Side-chain changes in a nanobody against an LPD11 domain-containing protein

Our target is an LPD11 domain-containing protein from Bacteroidales, or possibly a single domain of it. The site is largely helical, with a glutamate-rich stretch beside a tryptophan-bearing loop, and it takes in both ends of the chain.

The target sequence: MTTEEVLQRDLQFRNMLLGRLQADCEYYLGYGNRNTLRLWAGSEAEQIEFMMKLYESFNDDEKPMWITVEKIKEYSKAMGVTNE

The starting nanobody: EVQLVESGGGVVQPGGSLRLSCAASGFTDNKAATYWYRQAAGIERELIASITSLKLKAYVDSVKGRFTISRDNSENTMYLQMNSLRAEDTGLYYCARKDITFDFSGGVRAVHYFYWGQGTLVTVSS

Predicted structure:
């Protein structure tokens, strides 16, 4: 299953996956000591990009209530990810 | 046939600069993340920079502020601008592409598959 196919999965699946991506960021920034091998996407930049794509894949009335774009941007900054 | 080809390596004095290129061919799209790794003699290959198709970037601390990764999606090319080079930057520099697929047979997991270039040699010496 490709990245694009994952973004088209049902609501319950995408919500669960976003939660796992957040948990990986929290571990990375805490007890994981910035070890990229524990990030589901395998790198900081890919982790953040996939989290944003996944969050944006929800329709406005289906957006998860437990996370915000602002929180994902906080992870991005804390993880050393920069934009071009 | 898929292929990654590095170029731009050479011999440079400390404090100098080099620009490495990585040309990708044969891939079906340009949506995967791409990377620069380096390997010094007797050391394991080290990830030094990454860039996604939307140009999100990350660097290892030892190169922050000195190296800049970039990519041109229209030319299927990635670059590494290396400034303020030091002797410890000497090594073989590889570009890589990572394809990610997802496997649900025993749970949800990402499967990472790497394609590698041949490497280009950078020597920093007086």
């Amino acid at each position: 299953m490709t990245t694009e196919e994952v973004l088209q999965r049902d609501l319950q699946f995408r919500n669960m996956l976003l939660g796992r991506l957040q948990a990986d960021c929290e571990y990375y920034l805490g007890y994981g000591n910035r070890n990229t091998l524990r990030l589901w996407a395998g790198s900081e930049a890919e982790q953040i990009e996939f989290m944003m794509k996944l969050y944006e894949s929800f329709n406005d009335d289906e957006k998860p209530m437990w996370i915000t774009v602002e929180k994902i941007k906080e992870y991005s900054k804390a993880m050393g990810v920069t934009n071009e | 046939e898929v292929q990654l080809v590095e170029s731009g390596g050479g011999v440079v004095q400390p404090g100098g600069s080099l620009r490495l290129s990585c040309a990708a061919s044969g891939f079906t799209d340009n949506k995967a993340a791409t990377y620069w790794y380096r390997q010094a003699a007797g050391i394991e290959r080290e990830l030094i920079a990454s860039i996604t198709s939307l140009k999100l970037k990350a660097y290892v601390d030892s190169v922050k502020g000195r190296f800049t990764i970039s990519r041109d999606n229209s030319e299927n090319t990635m670059y590494l601008q290396m400034n303020s080079l030091r002797a410890e930057d000497t090594g073989l520099y590889y570009c890589a592409r990572k394809d990610i697929t997802f496997d649900f047979s025993g749970g949800v997991r990402a499967v990472h598959y790497f394609y590698w270039g041949q490497g280009t040699l950078v020597t920093v010496s007086s």

All the structures and binding outcomes that follow come from computation, and none from measurement. Residues are numbered sequentially along each chain, without an antibody numbering scheme.

At the start, the binder's CDR1 meets target Glu46. CDR2 lies across target Glu49 and the C-terminal tail, while CDR3 covers the target's N-terminus and Trp40. Each new design is made from the best design so far and compared with it.

We begin with K31N in CDR1 and S53Y in CDR2, and the design ranks worse. Binder Lys31 only grazes target Glu4, as Ser53 does target Glu49 and Lys53. The variant cannot be placed reliably on the target, and such light original contacts do not explain why.

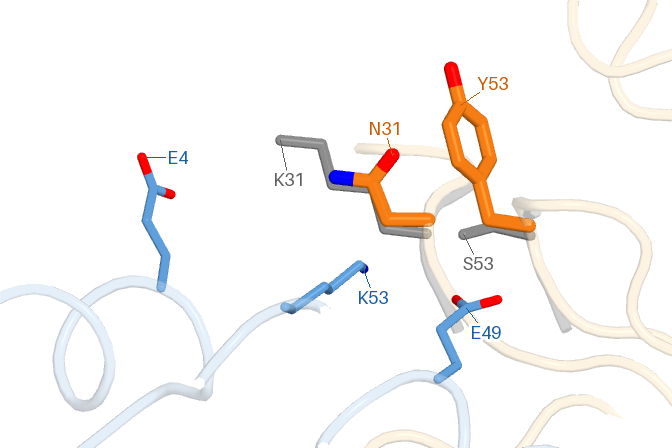
S53Y and K31N, with old side chains in gray, new ones in orange, and target Glu4, Glu49 and Lys53 in blue. Only one of the repeated predictions is pictured each time, with dashes for its possible hydrogen bonds; a bond that most other predictions lack is treated as absent in the text.

With L56A and T101L, computed binding goes down sharply. Binder Leu56 rests against target Ile48, Glu49 and Val81, whereas Thr101 just brushes target Met1. No dependable pose emerges. Alanine may be too small to cover that partly hydrophobic patch, though the two changes cannot be separated.

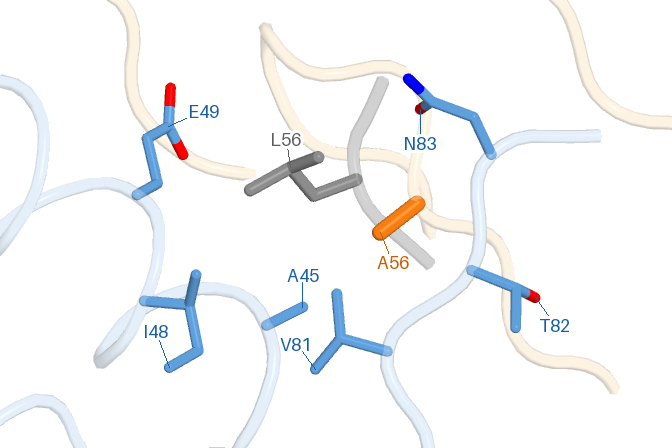
L56A beside target Ile48, Glu49 and Val81.

Next come F104L and H112G in CDR3, a pair expected to hurt. Binder Phe104 leans on target Met1 and Phe13, and His112 hydrogen-bonds to the backbone of target Trp40. The new arrangement is uncertain, but glycine has no side chain to offer that bond and could also loosen the loop.

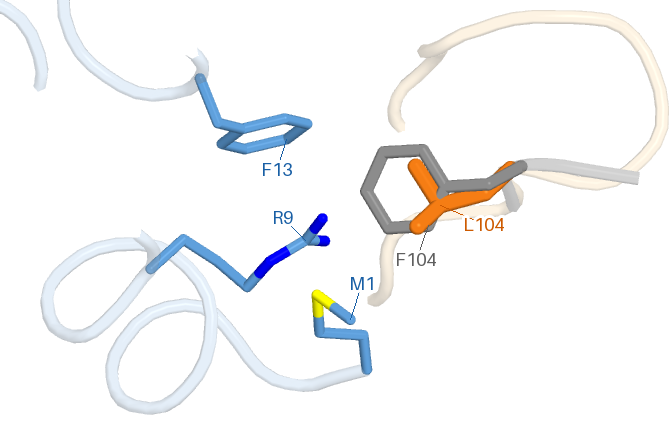
F104L with target Met1, Arg9 and Phe13.

A design carrying A33R and V108Q is predicted to bind far more weakly. Binder Ala33 sits against target Glu46, while Val108 touches target Trp40 and bonds through its backbone to target Arg20. Arginine near a glutamate sounds attractive, yet no convincing complex results. There may be no room for it, or polar glutamine may suit the tryptophan ring poorly.

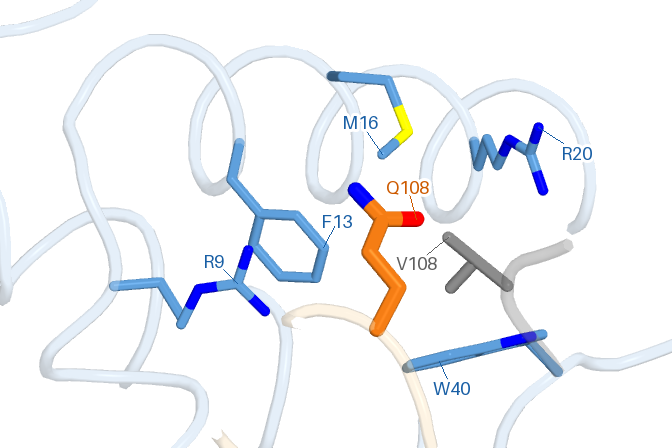
V108Q laid onto the earlier pose, near target Phe13, Arg20 and Trp40.

Combining S50R with A110V is computed to be strongly unfavorable. Both original binder residues are small, Ser50 skimming target Ala45 and Ala110 lying against target Trp40. Crowding by the larger replacements is a reasonable guess, although we have no trustworthy pose to check it against.

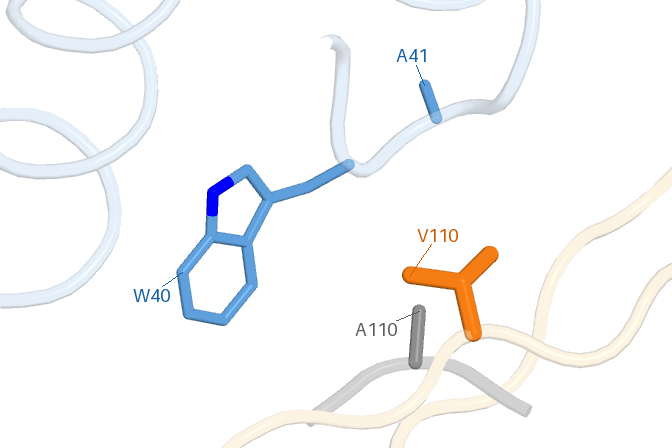
A110V next to target Trp40 and Ala41.

T101R on its own ranks about the same, so we keep the starting design. The binder's threonine hardly reaches target Met1, and the arginine settles against target Thr2. An added contact, then, need not bring a predicted gain.

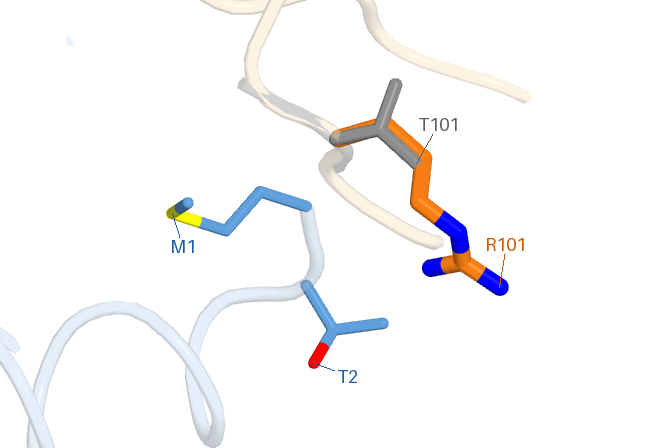
T101R alongside target Met1 and Thr2.

Now take Y35K with L54H, which ranks far worse. Binder Tyr35 hydrogen-bonds to target Glu46, and Leu54 meets target Glu49 through both packing and a backbone hydrogen bond. The variant's placement is unresolved. Lysine complements the charge here but may miss the tyrosine's geometry, and histidine may fit less well than leucine.

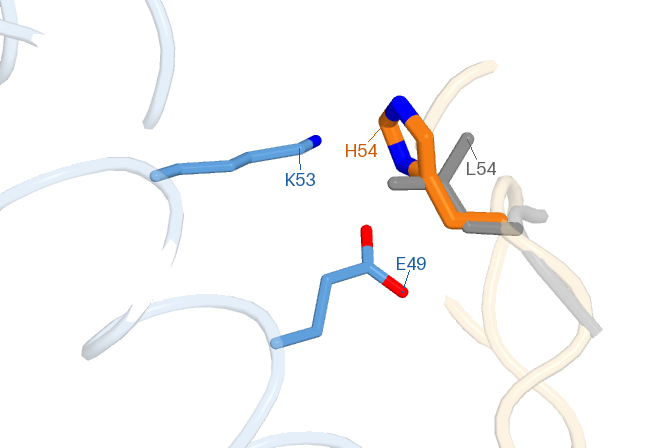
L54H near target Glu49 and Lys53.

Pairing K31N with H112W sends computed binding down steeply, again without a reliable pose. Binder Lys31 has only its light touch on target Glu4, but His112 has the hydrogen bond to the target's Trp40 backbone. A bulky indole may be unable to reproduce that bond, though K31N could share the blame.

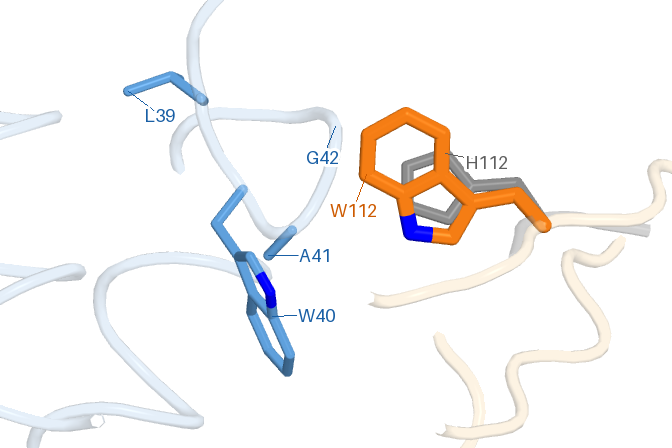
H112W by target Leu39, Trp40, Ala41 and Gly42.

The design with L56Y and F104I is predicted to bind far more tightly. Binder Tyr56 keeps the leucine's contacts with target Ile48, Glu49 and Val81 and extends to Ala45 and Asn83. Binder Ile104 touches target Met1 and Phe13 as phenylalanine did, while Lys57 loses its contact with target Glu84. The broad tyrosine ring plausibly fills more of the space between the target's helix and tail, though its share is not isolated. Both changes carry forward in the best design so far.

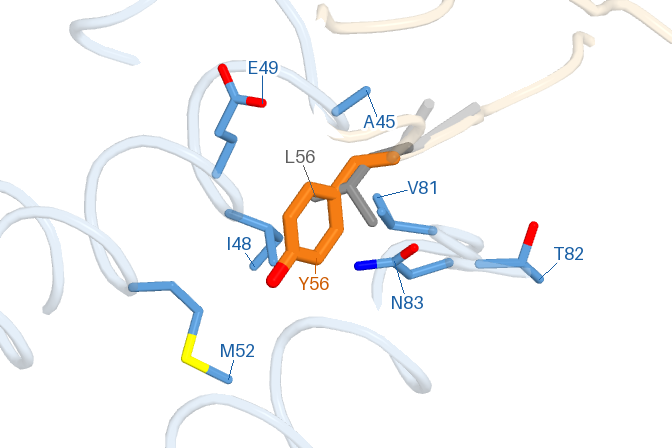
L56Y among target Ala45, Ile48, Glu49, Val81 and Asn83.

From there, Y56E alone is expected to hurt badly. The binder gives up the ring that reaches from target Ala45 and Ile48 across to Val81 and Asn83, and it no longer has a well-defined pose. Glutamate probably pays twice, bringing a charge onto a hydrophobic patch and sitting near the like charge of target Glu49.

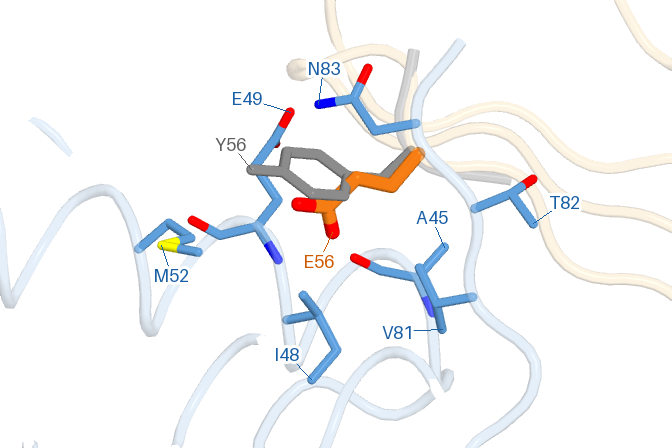
Y56E laid onto the earlier pose, with target Ile48, Glu49 and Val81.

Y56T together with K57N also ranks far worse, and the complex is uncertain. Binder Lys57 pairs with target Thr82 backbone to backbone, which asparagine could in principle do too. Suspicion therefore leans toward threonine, which seems too short to span the target's helix and tail as Tyr56 does.

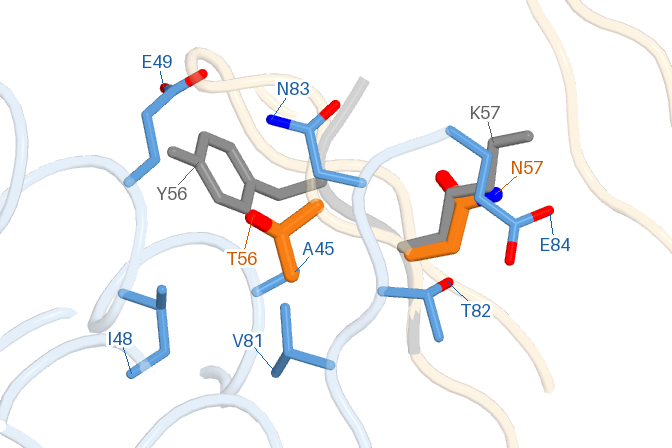
Y56T and K57N laid onto the earlier pose, near target Ile48, Val81, Thr82 and Glu84.

A58K with F102W is computed to be favorable. Binder Ala58 makes only glancing contacts, whereas Lys58 lies along target Glu44 and Gly80, forms a salt bridge with Glu44 and hydrogen-bonds to the backbone of Met79. Binder Trp102 retains the backbone pairing with target Met1 and the packing around Val6 and Phe50. It trades contact with target Thr2 and Trp40 for Leu17 and a hydrogen bond to Thr3. The charge pairing, the larger ring or both could be responsible, and this becomes the best design so far.

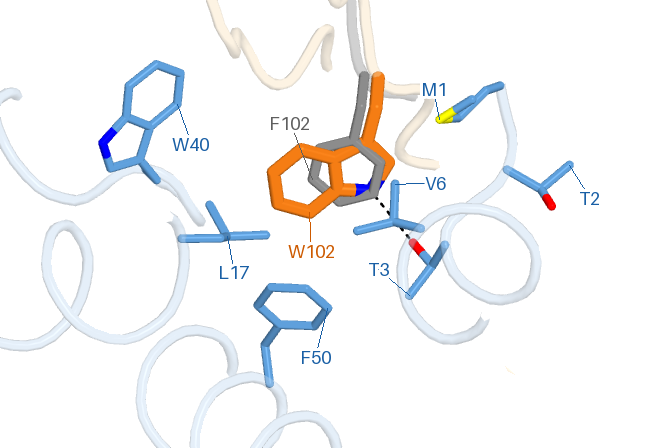
F102W among target Met1, Thr3, Val6, Leu17, Trp40 and Phe50.

When S53R and K55T are added, computed binding goes down a long way. Both original binder residues touch the target only lightly. Arg53 gains a backbone hydrogen bond to target Glu49, and Thr55 bonds to target Asn83. However, the arginine comes close to target Lys53, and binder Lys31 loses a salt bridge it makes with target Glu4 in the best design so far. Repulsion and that loss may outweigh the new bonds.

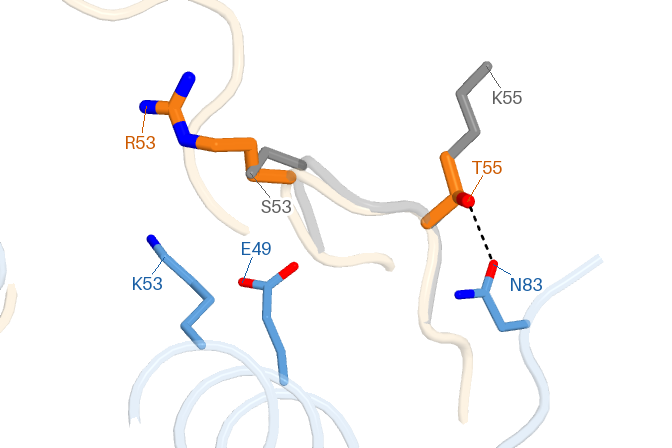
K55T and S53R with target Glu49, Lys53 and Asn83.

T101M leaves computed binding essentially level and is not kept. The binder's methionine lies against target Met1 and Thr2, where threonine only brushes Met1. As with arginine, extra contact from this position seems to count for little.

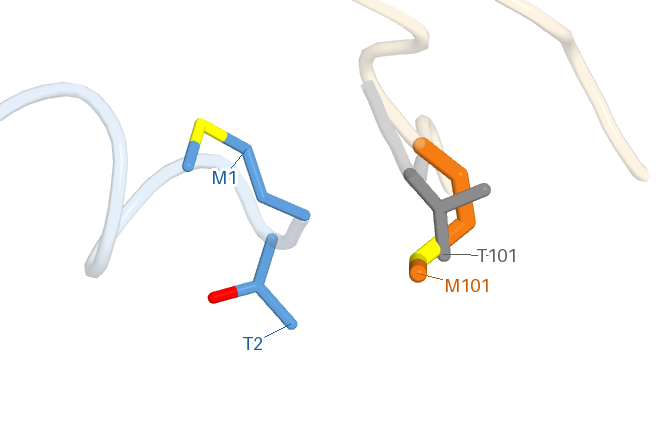
T101M beside target Met1 and Thr2.

For S53T with Y56P, the prediction is much weaker binding, with no settled pose. Binder Ser53 sits at the fringe of target Glu49 and Lys53, and threonine is a modest substitution. Proline removes the Tyr56 ring from the target's helix and tail and also constrains the CDR2 backbone, making it the likelier cause.

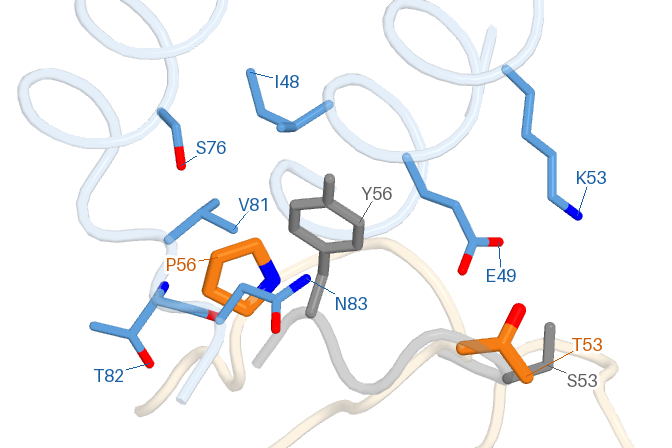
Y56P and S53T laid onto the earlier pose, by target Ile48, Glu49, Lys53 and Val81.

L54I and I100T together rank far worse. By this stage binder Leu54 touches target Glu49 and Lys53, with backbone hydrogen bonds to Glu49 and Asn83. Isoleucine retains only the Glu49 interactions, perhaps because it branches closer to the backbone. At binder position 100, threonine stays loosely near target Thr3 and Glu46 but loses a faint contact with Ala41. Either change could contribute.

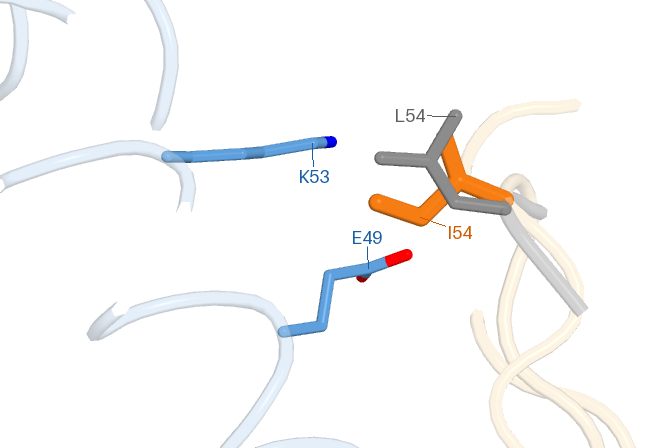
L54I next to target Glu49 and Lys53.

With I100L alone, computed binding goes up, and the change joins the best design so far. Binder Ile100 only skims target Thr3, Ala41 and Glu46, while leucine sits properly against Ala41. The two side chains are the same size, so the gain probably comes from shape, with the branch moved to where it can meet the target.

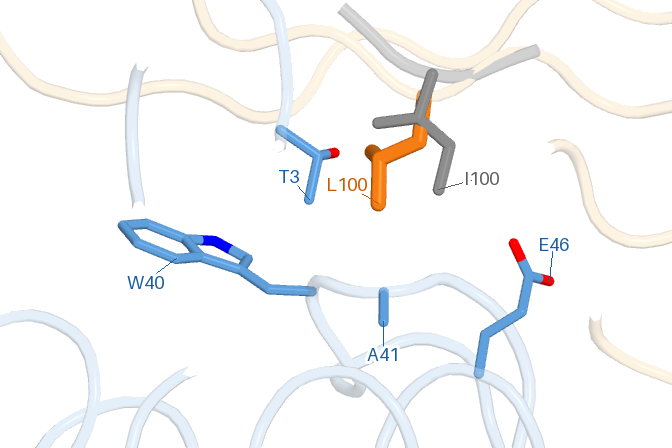
I100L with target Thr3, Trp40, Ala41 and Glu46.

T52P with L54D is computed to be highly unfavorable. Binder Thr52 nestles against target Ala45, Glu46 and Glu49, and both it and the Leu54 backbone hydrogen-bond to Glu49. The variant has no reliable placement. Proline lacks the threonine's hydroxyl, and aspartate brings a negative charge toward that glutamate, so either could disrupt this part of the interface.

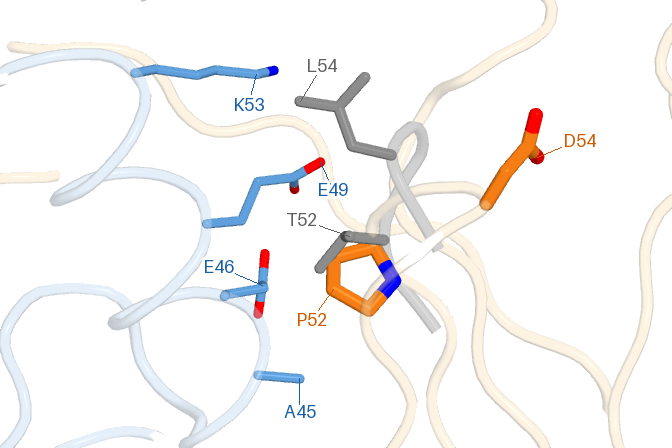
T52P and L54D near target Ala45, Glu46, Glu49 and Lys53.

The best design overall carries L56Y, A58K, I100L, F102W and F104I. It ranks far better than the start, and its interface is predicted with confidence.

Its sequence: EVQLVESGGGVVQPGGSLRLSCAASGFTDNKAATYWYRQAAGIERELIASITSLKYKKYVDSVKGRFTISRDNSENTMYLQMNSLRAEDTGLYYCARKDLTWDISGGVRAVHYFYWGQGTLVTVSS

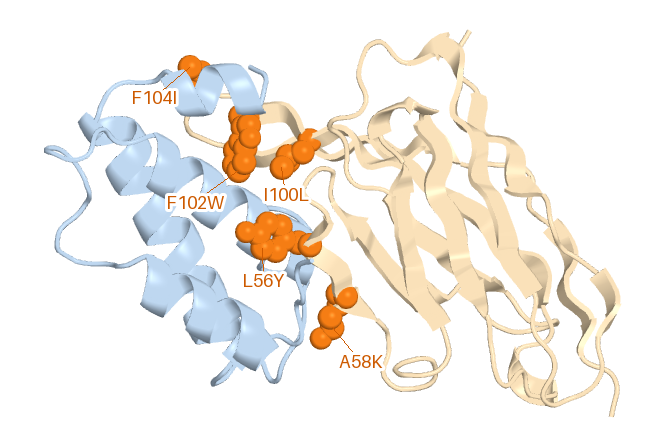
The whole final complex, with the target in pale blue, the binder in pale orange and side chains that differ from the start as orange spheres.

So what does this target want from a binder? In CDR2, the predictions favor tyrosine at position 56, spanning the target's helix and tail. Around it sit binder Thr52 and Leu54 on target Glu49, and the backbone of Lys57 paired with target Thr82. Lysine at binder position 58 complements target Glu44, although its gain is shared with Trp102. Target Glu46 is held by the binder's small Ala33, a hydrogen bond from Tyr35 and a salt bridge from Lys98.

In CDR3, the predictions favor hydrophobic side chains of suitable shape: leucine at 100 against target Ala41, a large aromatic at 102 against target Val6, Leu17, Trp40 and Phe50, and isoleucine at 104 by target Met1 and Phe13. The binder's compact Val108 and Ala110 rest on target Trp40, and His112 bonds to its backbone. Binder position 101 accepts arginine or methionine without benefit.

The predictions argue against glutamate at binder position 56 and, less directly because the changes come in pairs, against small residues there, proline in CDR2, an acid at 54, bulk at 33, 50 or 110, and replacing His112. Acidic as the site is, added positive charge is no general remedy. It appears to be favored only where the side chain has room, reaches a partner and stays clear of target Lys53.